Mutating a minibinder against a bacterial DUF1905 protein

The target is a bacterial DUF1905 domain-containing protein: MEFRFSGEIWHWRGPSPFYFVTMPEDQCRELHEVSAAVSYGWGCVPCTVTLGDTTWQTSMFPKDGRYLVPLKAKVRRAEDVDEGMVVDLRLAVSS

The starting binder is an 89-residue minibinder: HSPKEVVFMEIKEKAKSAGKKREEAKARVKDEKTFKKQLENMSEEDLKLFLLPVLNEIGILSREVERAQKEAKLTAKDIREIIYMLLLQ

A model of the two together, with the target as the first chain:
Amino acid sequence: MEFRFSGEIWHWRGPSPFYFVTMPEDQCRELHEVSAAVSYGWGCVPCTVTLGDTTWQTSMFPKDGRYLVPLKAKVRRAEDVDEGMVVDLRLAVSS
Amino acid sequence: HSPKEVVFMEIKEKAKSAGKKREEAKARVKDEKTFKKQLENMSEEDLKLFLLPVLNEIGILSREVERAQKEAKLTAKDIREIIYMLLLQ
Repeated sequence: MEFRFSGEIWHWRGPSPFYFVTMPEDQCRELHEVSAAVSYGWGCVPCTVTLGDTTWQTSMFPKDGRYLVPLKAKVRRAEDVDEGMVVDLRLAVSS
Repeated sequence: HSPKEVVFMEIKEKAKSAGKKREEAKARVKDEKTFKKQLENMSEEDLKLFLLPVLNEIGILSREVERAQKEAKLTAKDIREIIYMLLLQ
């Protein structure tokens, strides 16, 4: 299945500086209904993400009923994006 | 082995081969005492949100680890011990 959405990059201020885009609520509900039949220990969802000209594999992390898409440093540098910017993501989920 | 022991063993084994990515993550820890204090003040949910991206970044987040964790019912203490193993050892 494939998702497309825009979101603001935000910085999680913990012991390590992680950057995320939060998946829209309606798409999270759609994904949750499909993935609920598959056992995920931590609730993480493996995916392939495209931002601009960069495509990479990662996992989305569950938080408060939403899914967080991590933007690793290599991707942020390649696409010249940072905290506060709104980006368009294309995301493919495979089981 | 107990479900908790399985999780610890799986992560420990995979961490042995994580290489440069693990070393980069370890290097971001500036001061061990401060780091431990930060983690002791975090909720279980925040500890999971810290651990999962770390496992993902160093390339050892896997279905095997996820399956074992589902059965283990890890406490905040367990999660902190895993983080210490990954980043302080």

All structures and binding changes here come from a model's predictions, not from measurements.

What is the expected affinity change when the starting binder takes the mutation P53L? An increase. In helix 4, proline touches target F18 and F61, while leucine also reaches target W12 and F20. The longer nonpolar side chain probably fills this aromatic patch better, outweighing the loss of a hydrogen bond from binder N56 to target T58. This variant becomes the parent, the best design so far, on which the next round builds.

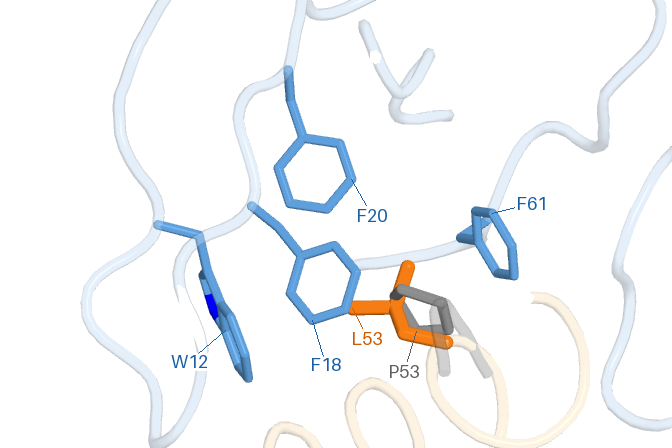
P53L is shown with target W12, F18, F20 and F61, with the old side chain gray, the new orange and the target blue. In every panel, a dashed line is a polar contact in that particular model; the description keeps to bonds found in a majority of the models.

Is the variant with R28H and K48L predicted to bind better than the parent, worse, or the same? Far worse. Binder position 28 leaves the edge of target S16 for target W42, while position 48 loses its hold on W42. The binder docks differently, and neither mutation can be blamed alone.

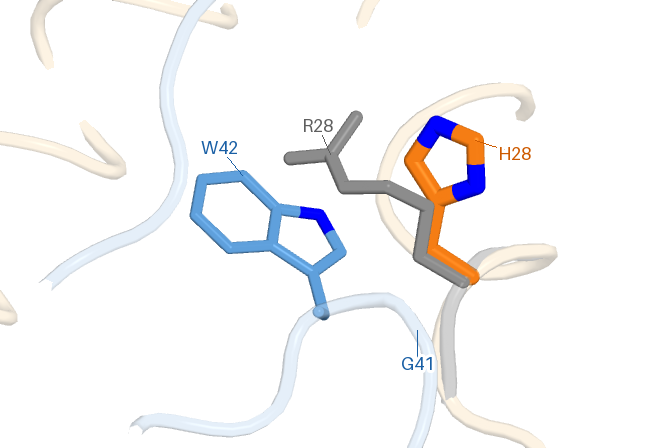
R28H is shown with target G41 and W42, the old binder overlaid on the new pose.

How does modelled binding shift, if at all, with R28P, E66K and L74V? It hardly shifts, and the parent stays. P28 settles against target S16 and P17, V74 lies more firmly on target W42, and K66 touches target Y40 as glutamate does. The added contact brings no evident net benefit.

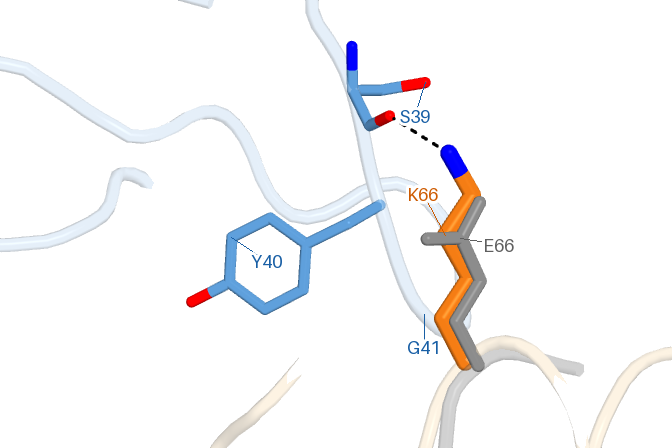
E66K is shown with target S39, Y40 and G41.

In the model, does R63A tighten or loosen the complex? Neither, to any real extent, so it is set aside. In helix 5, arginine only grazes target Y40 and alanine rests against it, suggesting that the long, charged side chain contributes little.

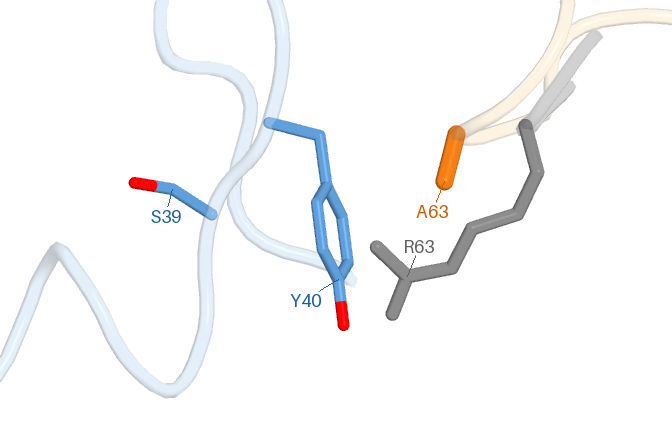
R63A is shown with target S39 and Y40.

Is predicted binding impaired by L53R with L61E? Yes, severely, and the model cannot place the binder reliably. In the parent, L53 sits in the aromatic patch and the binder's loop residue L61 touches target C44. Burying charges at these nonpolar contacts is probably costly, though the two effects are not separated.

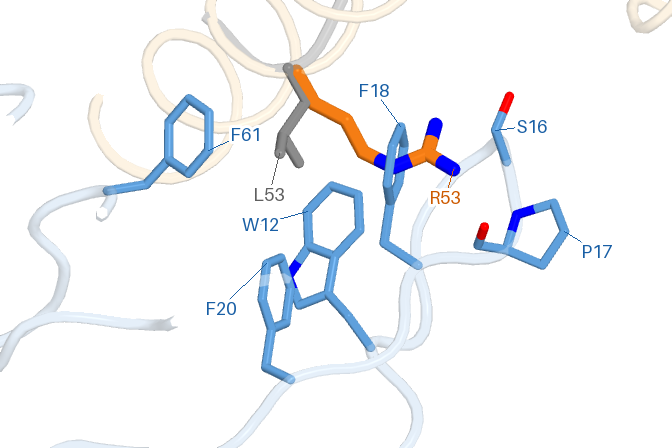
L53R is overlaid on the earlier pose, with target W12, S16, P17, F18, F20 and F61.

What is the computed verdict on L49T: tighter, looser or the same? Much looser, with no dependable docking. The parent's L49, in helix 4, lies against target W12 and F61. Threonine is shorter, more polar and less suited to a helix, any of which could undermine that fit.

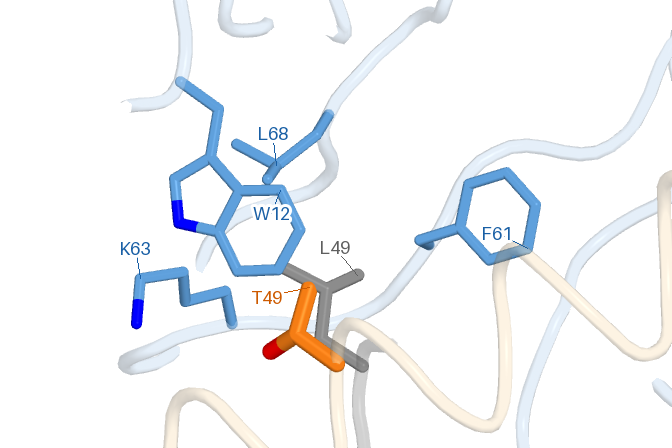
L49T is shown with target W12, F61, K63 and L68.

What affinity change is expected from L49E, L51P and E66W together? A large decrease, leaving the binder's placement uncertain. In the parent, L49 touches target W12 and F61, L51 target W42, and E66 target Y40. A charge among aromatic rings and a proline within helix 4 are both plausible causes, but the bulky tryptophan cannot be cleared.

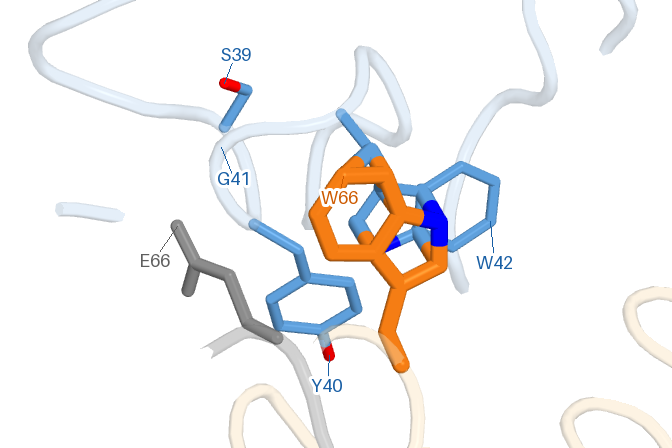
E66W is shown with target S39, Y40, G41 and W42.

Is L74R better than the parent, worse or the same for predicted binding? Far worse, and no convincing complex forms in the model. L74, in a binder loop, only brushes target W42, so its contacts hardly explain the drop. Perhaps a charge here disturbs the binder's own packing.

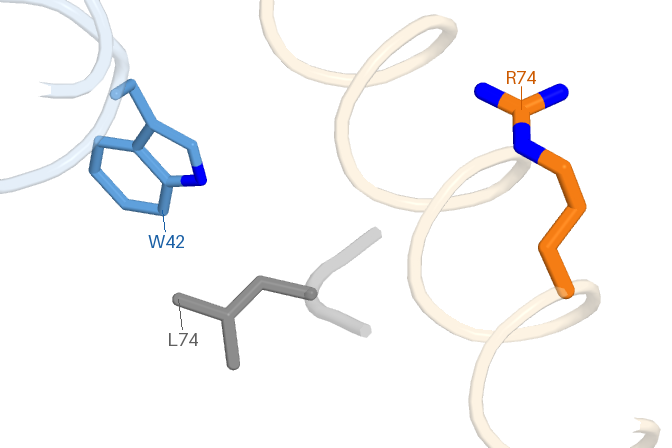
L74R is overlaid on the earlier pose, with target W42.

Does L49Y shift computed binding, and which way? Sharply downward, without a trustworthy pose. Tyrosine might seem a natural partner for target W12 and F61, but it is bulkier than leucine and carries a hydroxyl. Taken with L49T, this suggests a snug site that selects for both size and nonpolar character.

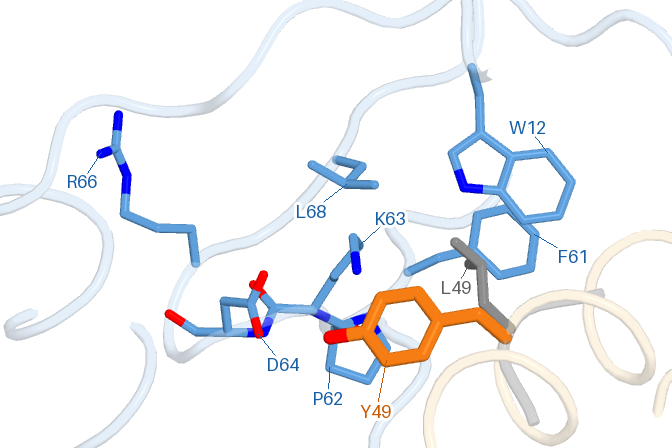
L49Y is overlaid on the earlier pose, with target W12, F61, P62, K63, D64, R66 and L68.

Does L74F tighten or loosen the modelled complex? It leaves it about the same, and the parent is retained. Phenylalanine gives up leucine's faint touch on target W42 at no apparent cost. With valine also tolerated and arginine not, staying nonpolar seems to matter more here than reaching the target.

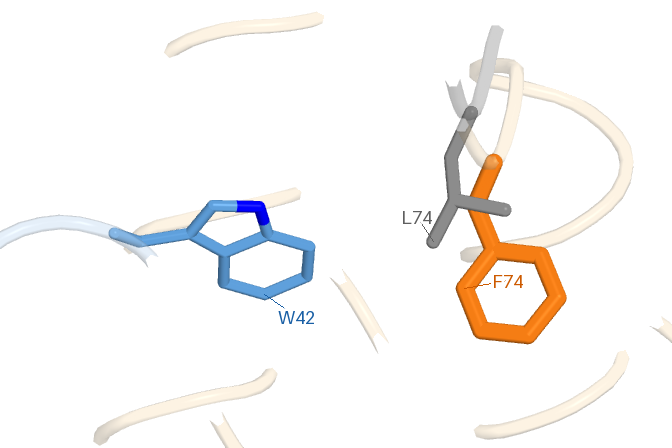
L74F is shown with target W42.

Do L39F, E45F and R63I impair binding in the model? Yes, and the binder adopts a different pose. Its position 39 leaves target P15, which I63 now meets. Binder position 45 trades a hydrogen bond to the backbone of target D64 for contact with target F18 and K72. The added greasy surface may encourage this other arrangement.

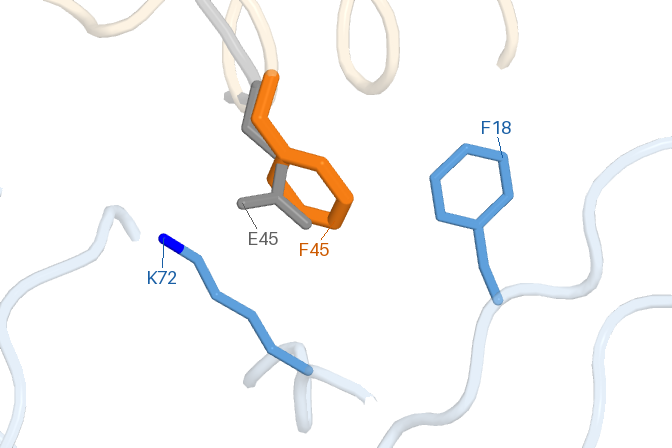
E45F is shown with target F18 and K72, the old binder overlaid on the new pose.

What is the expected affinity change for R28Y with F50Y? An increase, and both join the parent. Y50, in helix 4, keeps phenylalanine's contacts with target W12, P15 and F18 and adds a hydrogen bond to target S16. In helix 2, Y28 rests on target P17, whereas arginine only skims S16. Either or both may improve the grip on this target loop.

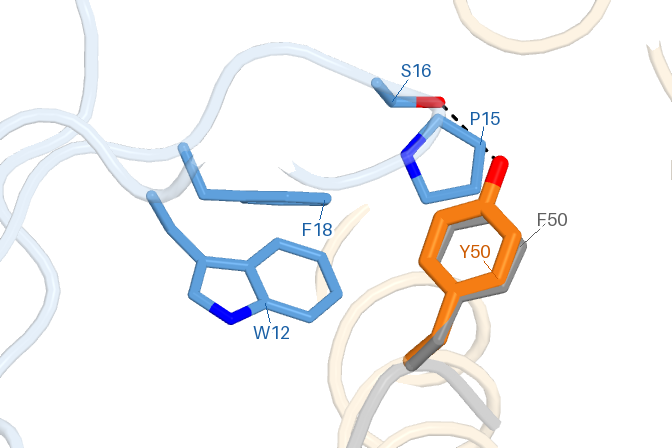
F50Y is shown with target W12, P15, S16 and F18.

With E57L and R63V, is predicted binding better, worse or the same? Worse. Binder positions 57 and 63 still touch target F18 and Y40 respectively, and binder R67 gains contact with Y40 too. The contacts do not explain the decline.

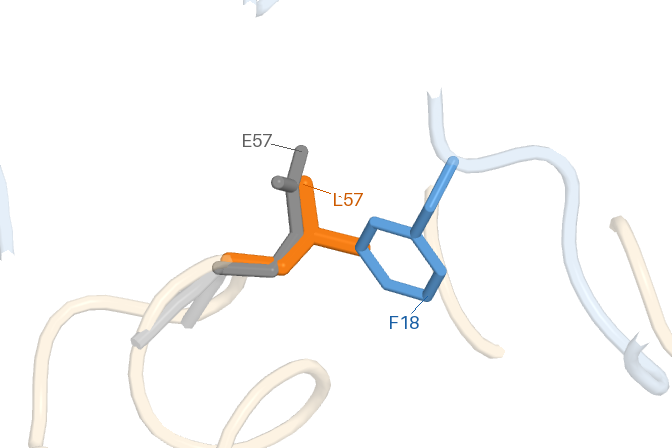
E57L is shown with target F18.

How does computed binding respond to D46I and R63E? It barely moves, so neither is kept. I46 replaces a salt bridge to target K63 with simple packing, and E63 stays on target Y40. Some contact with target W12 and P15 is lost, while binder K70 gains a hydrogen bond to the backbone of target G41. These changes may offset one another.

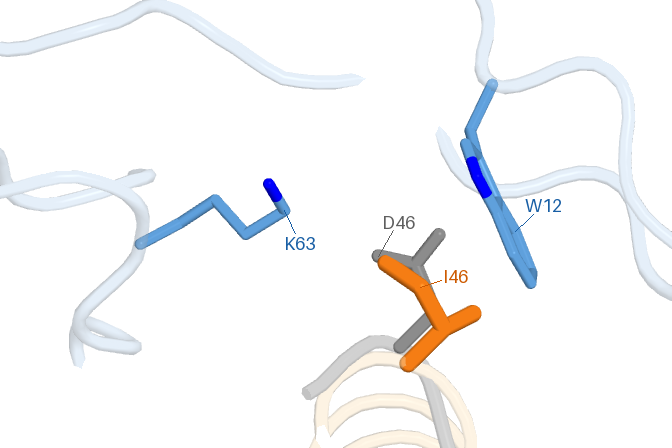
D46I is shown with target W12 and K63.

In the model, does L61F tighten or loosen the complex? It loosens it. The parent's leucine now touches target F61, whereas the new ring lies against target Y40 and C44 instead. The larger, stiffer side chain seems to fit this spot less well despite remaining nonpolar.

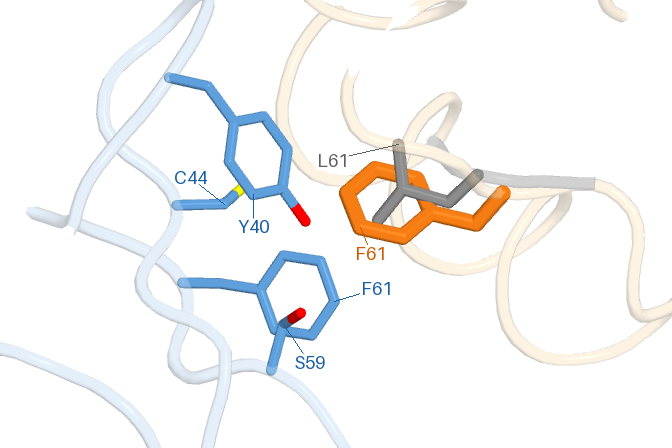
Binder L61F is shown with target Y40, C44, S59 and F61.

Is predicted binding impaired by K48R, L52A and Q69M? Not at all; it is greatly enhanced, and all three enter the parent. R48 and M69 remain on target W42, whose broad ring suits arginine's flat cation and methionine's flexible chain. A52 keeps target F61 but releases W42 and C44, and binder L61 regains target C44. A smaller residue at 52 may let its neighbors seat better, but this round isolates no single mutation.

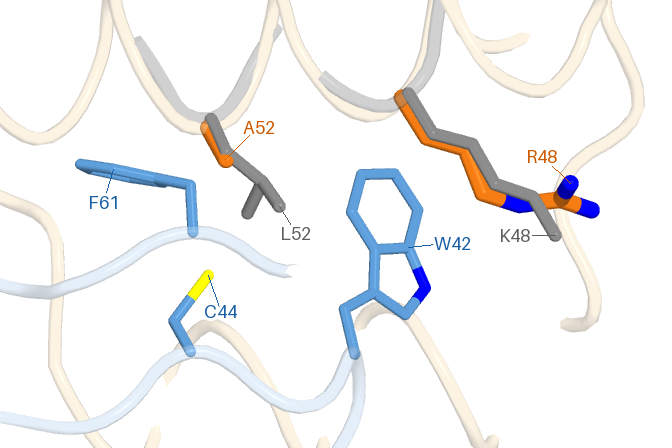
L52A and K48R are shown with target W42, C44 and F61.

What change in affinity is expected from R63L with E66H? A large decrease. L63 still touches target Y40. The parent's E66 now hydrogen bonds to the backbone of target W42, G43 and C44, and histidine exchanges that network for a bond to the Y40 backbone. This loss is the likelier cause. E66K is tolerated in an earlier round, but that parent lacks the network.

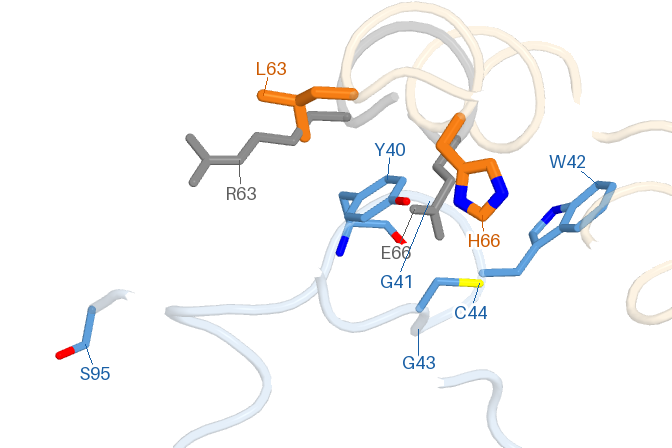
E66H and R63L are shown with target Y40, G41, W42, G43, C44 and S95.

What is the modelled verdict on L39Y with L53W: tighter, looser or the same? Much looser. Y39 loses contact with target P15. W53 keeps target F18, F20 and F61 but swaps W12 for S16, and binder L61 comes off target F61. Tryptophan may overfill the patch, though either mutation could be responsible.

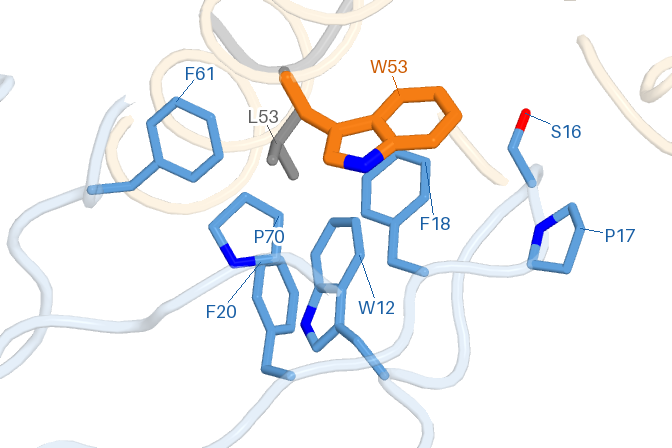
L53W is shown with target W12, S16, P17, F18, F20, F61 and P70.

The best design carries R28Y, K48R, F50Y, L52A, P53L and Q69M, and is predicted to bind far better than the start: HSPKEVVFMEIKEKAKSAGKKREEAKAYVKDEKTFKKQLENMSEEDLRLYLALVLNEIGILSREVERAMKEAKLTAKDIREIIYMLLLQ

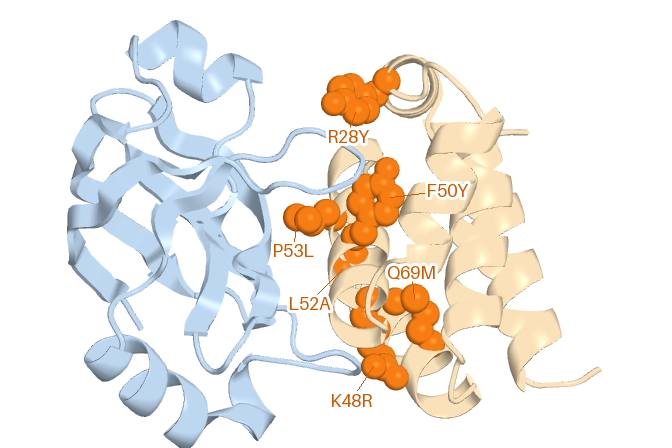
The final complex shows the target in pale blue and the binder in pale orange, with side chains changed from the start as orange spheres.

The predictions favor a binder whose helix 4 fits closely against target W12, F18, F20 and F61, with leucines at 49 and 53 and another nearby at binder position 61. Along the target's P15 to P17 loop, they favor binder L39 and the pairing of Y28 with a hydrogen-bonding Y50. Around target W42, they favor R48 and M69 combined with a small A52, plus a glutamate at 66 to accept hydrogen bonds from the target backbone.

Binder position 63 needs no positive charge, and 74 accepts several nonpolar side chains. The predictions argue against polar residues at 49, arginine at 74 and phenylalanine at 61. Less certainly, since the mutations come in groups, they also disfavor charges at 53 or 61, tryptophan at 53 and proline within helix 4.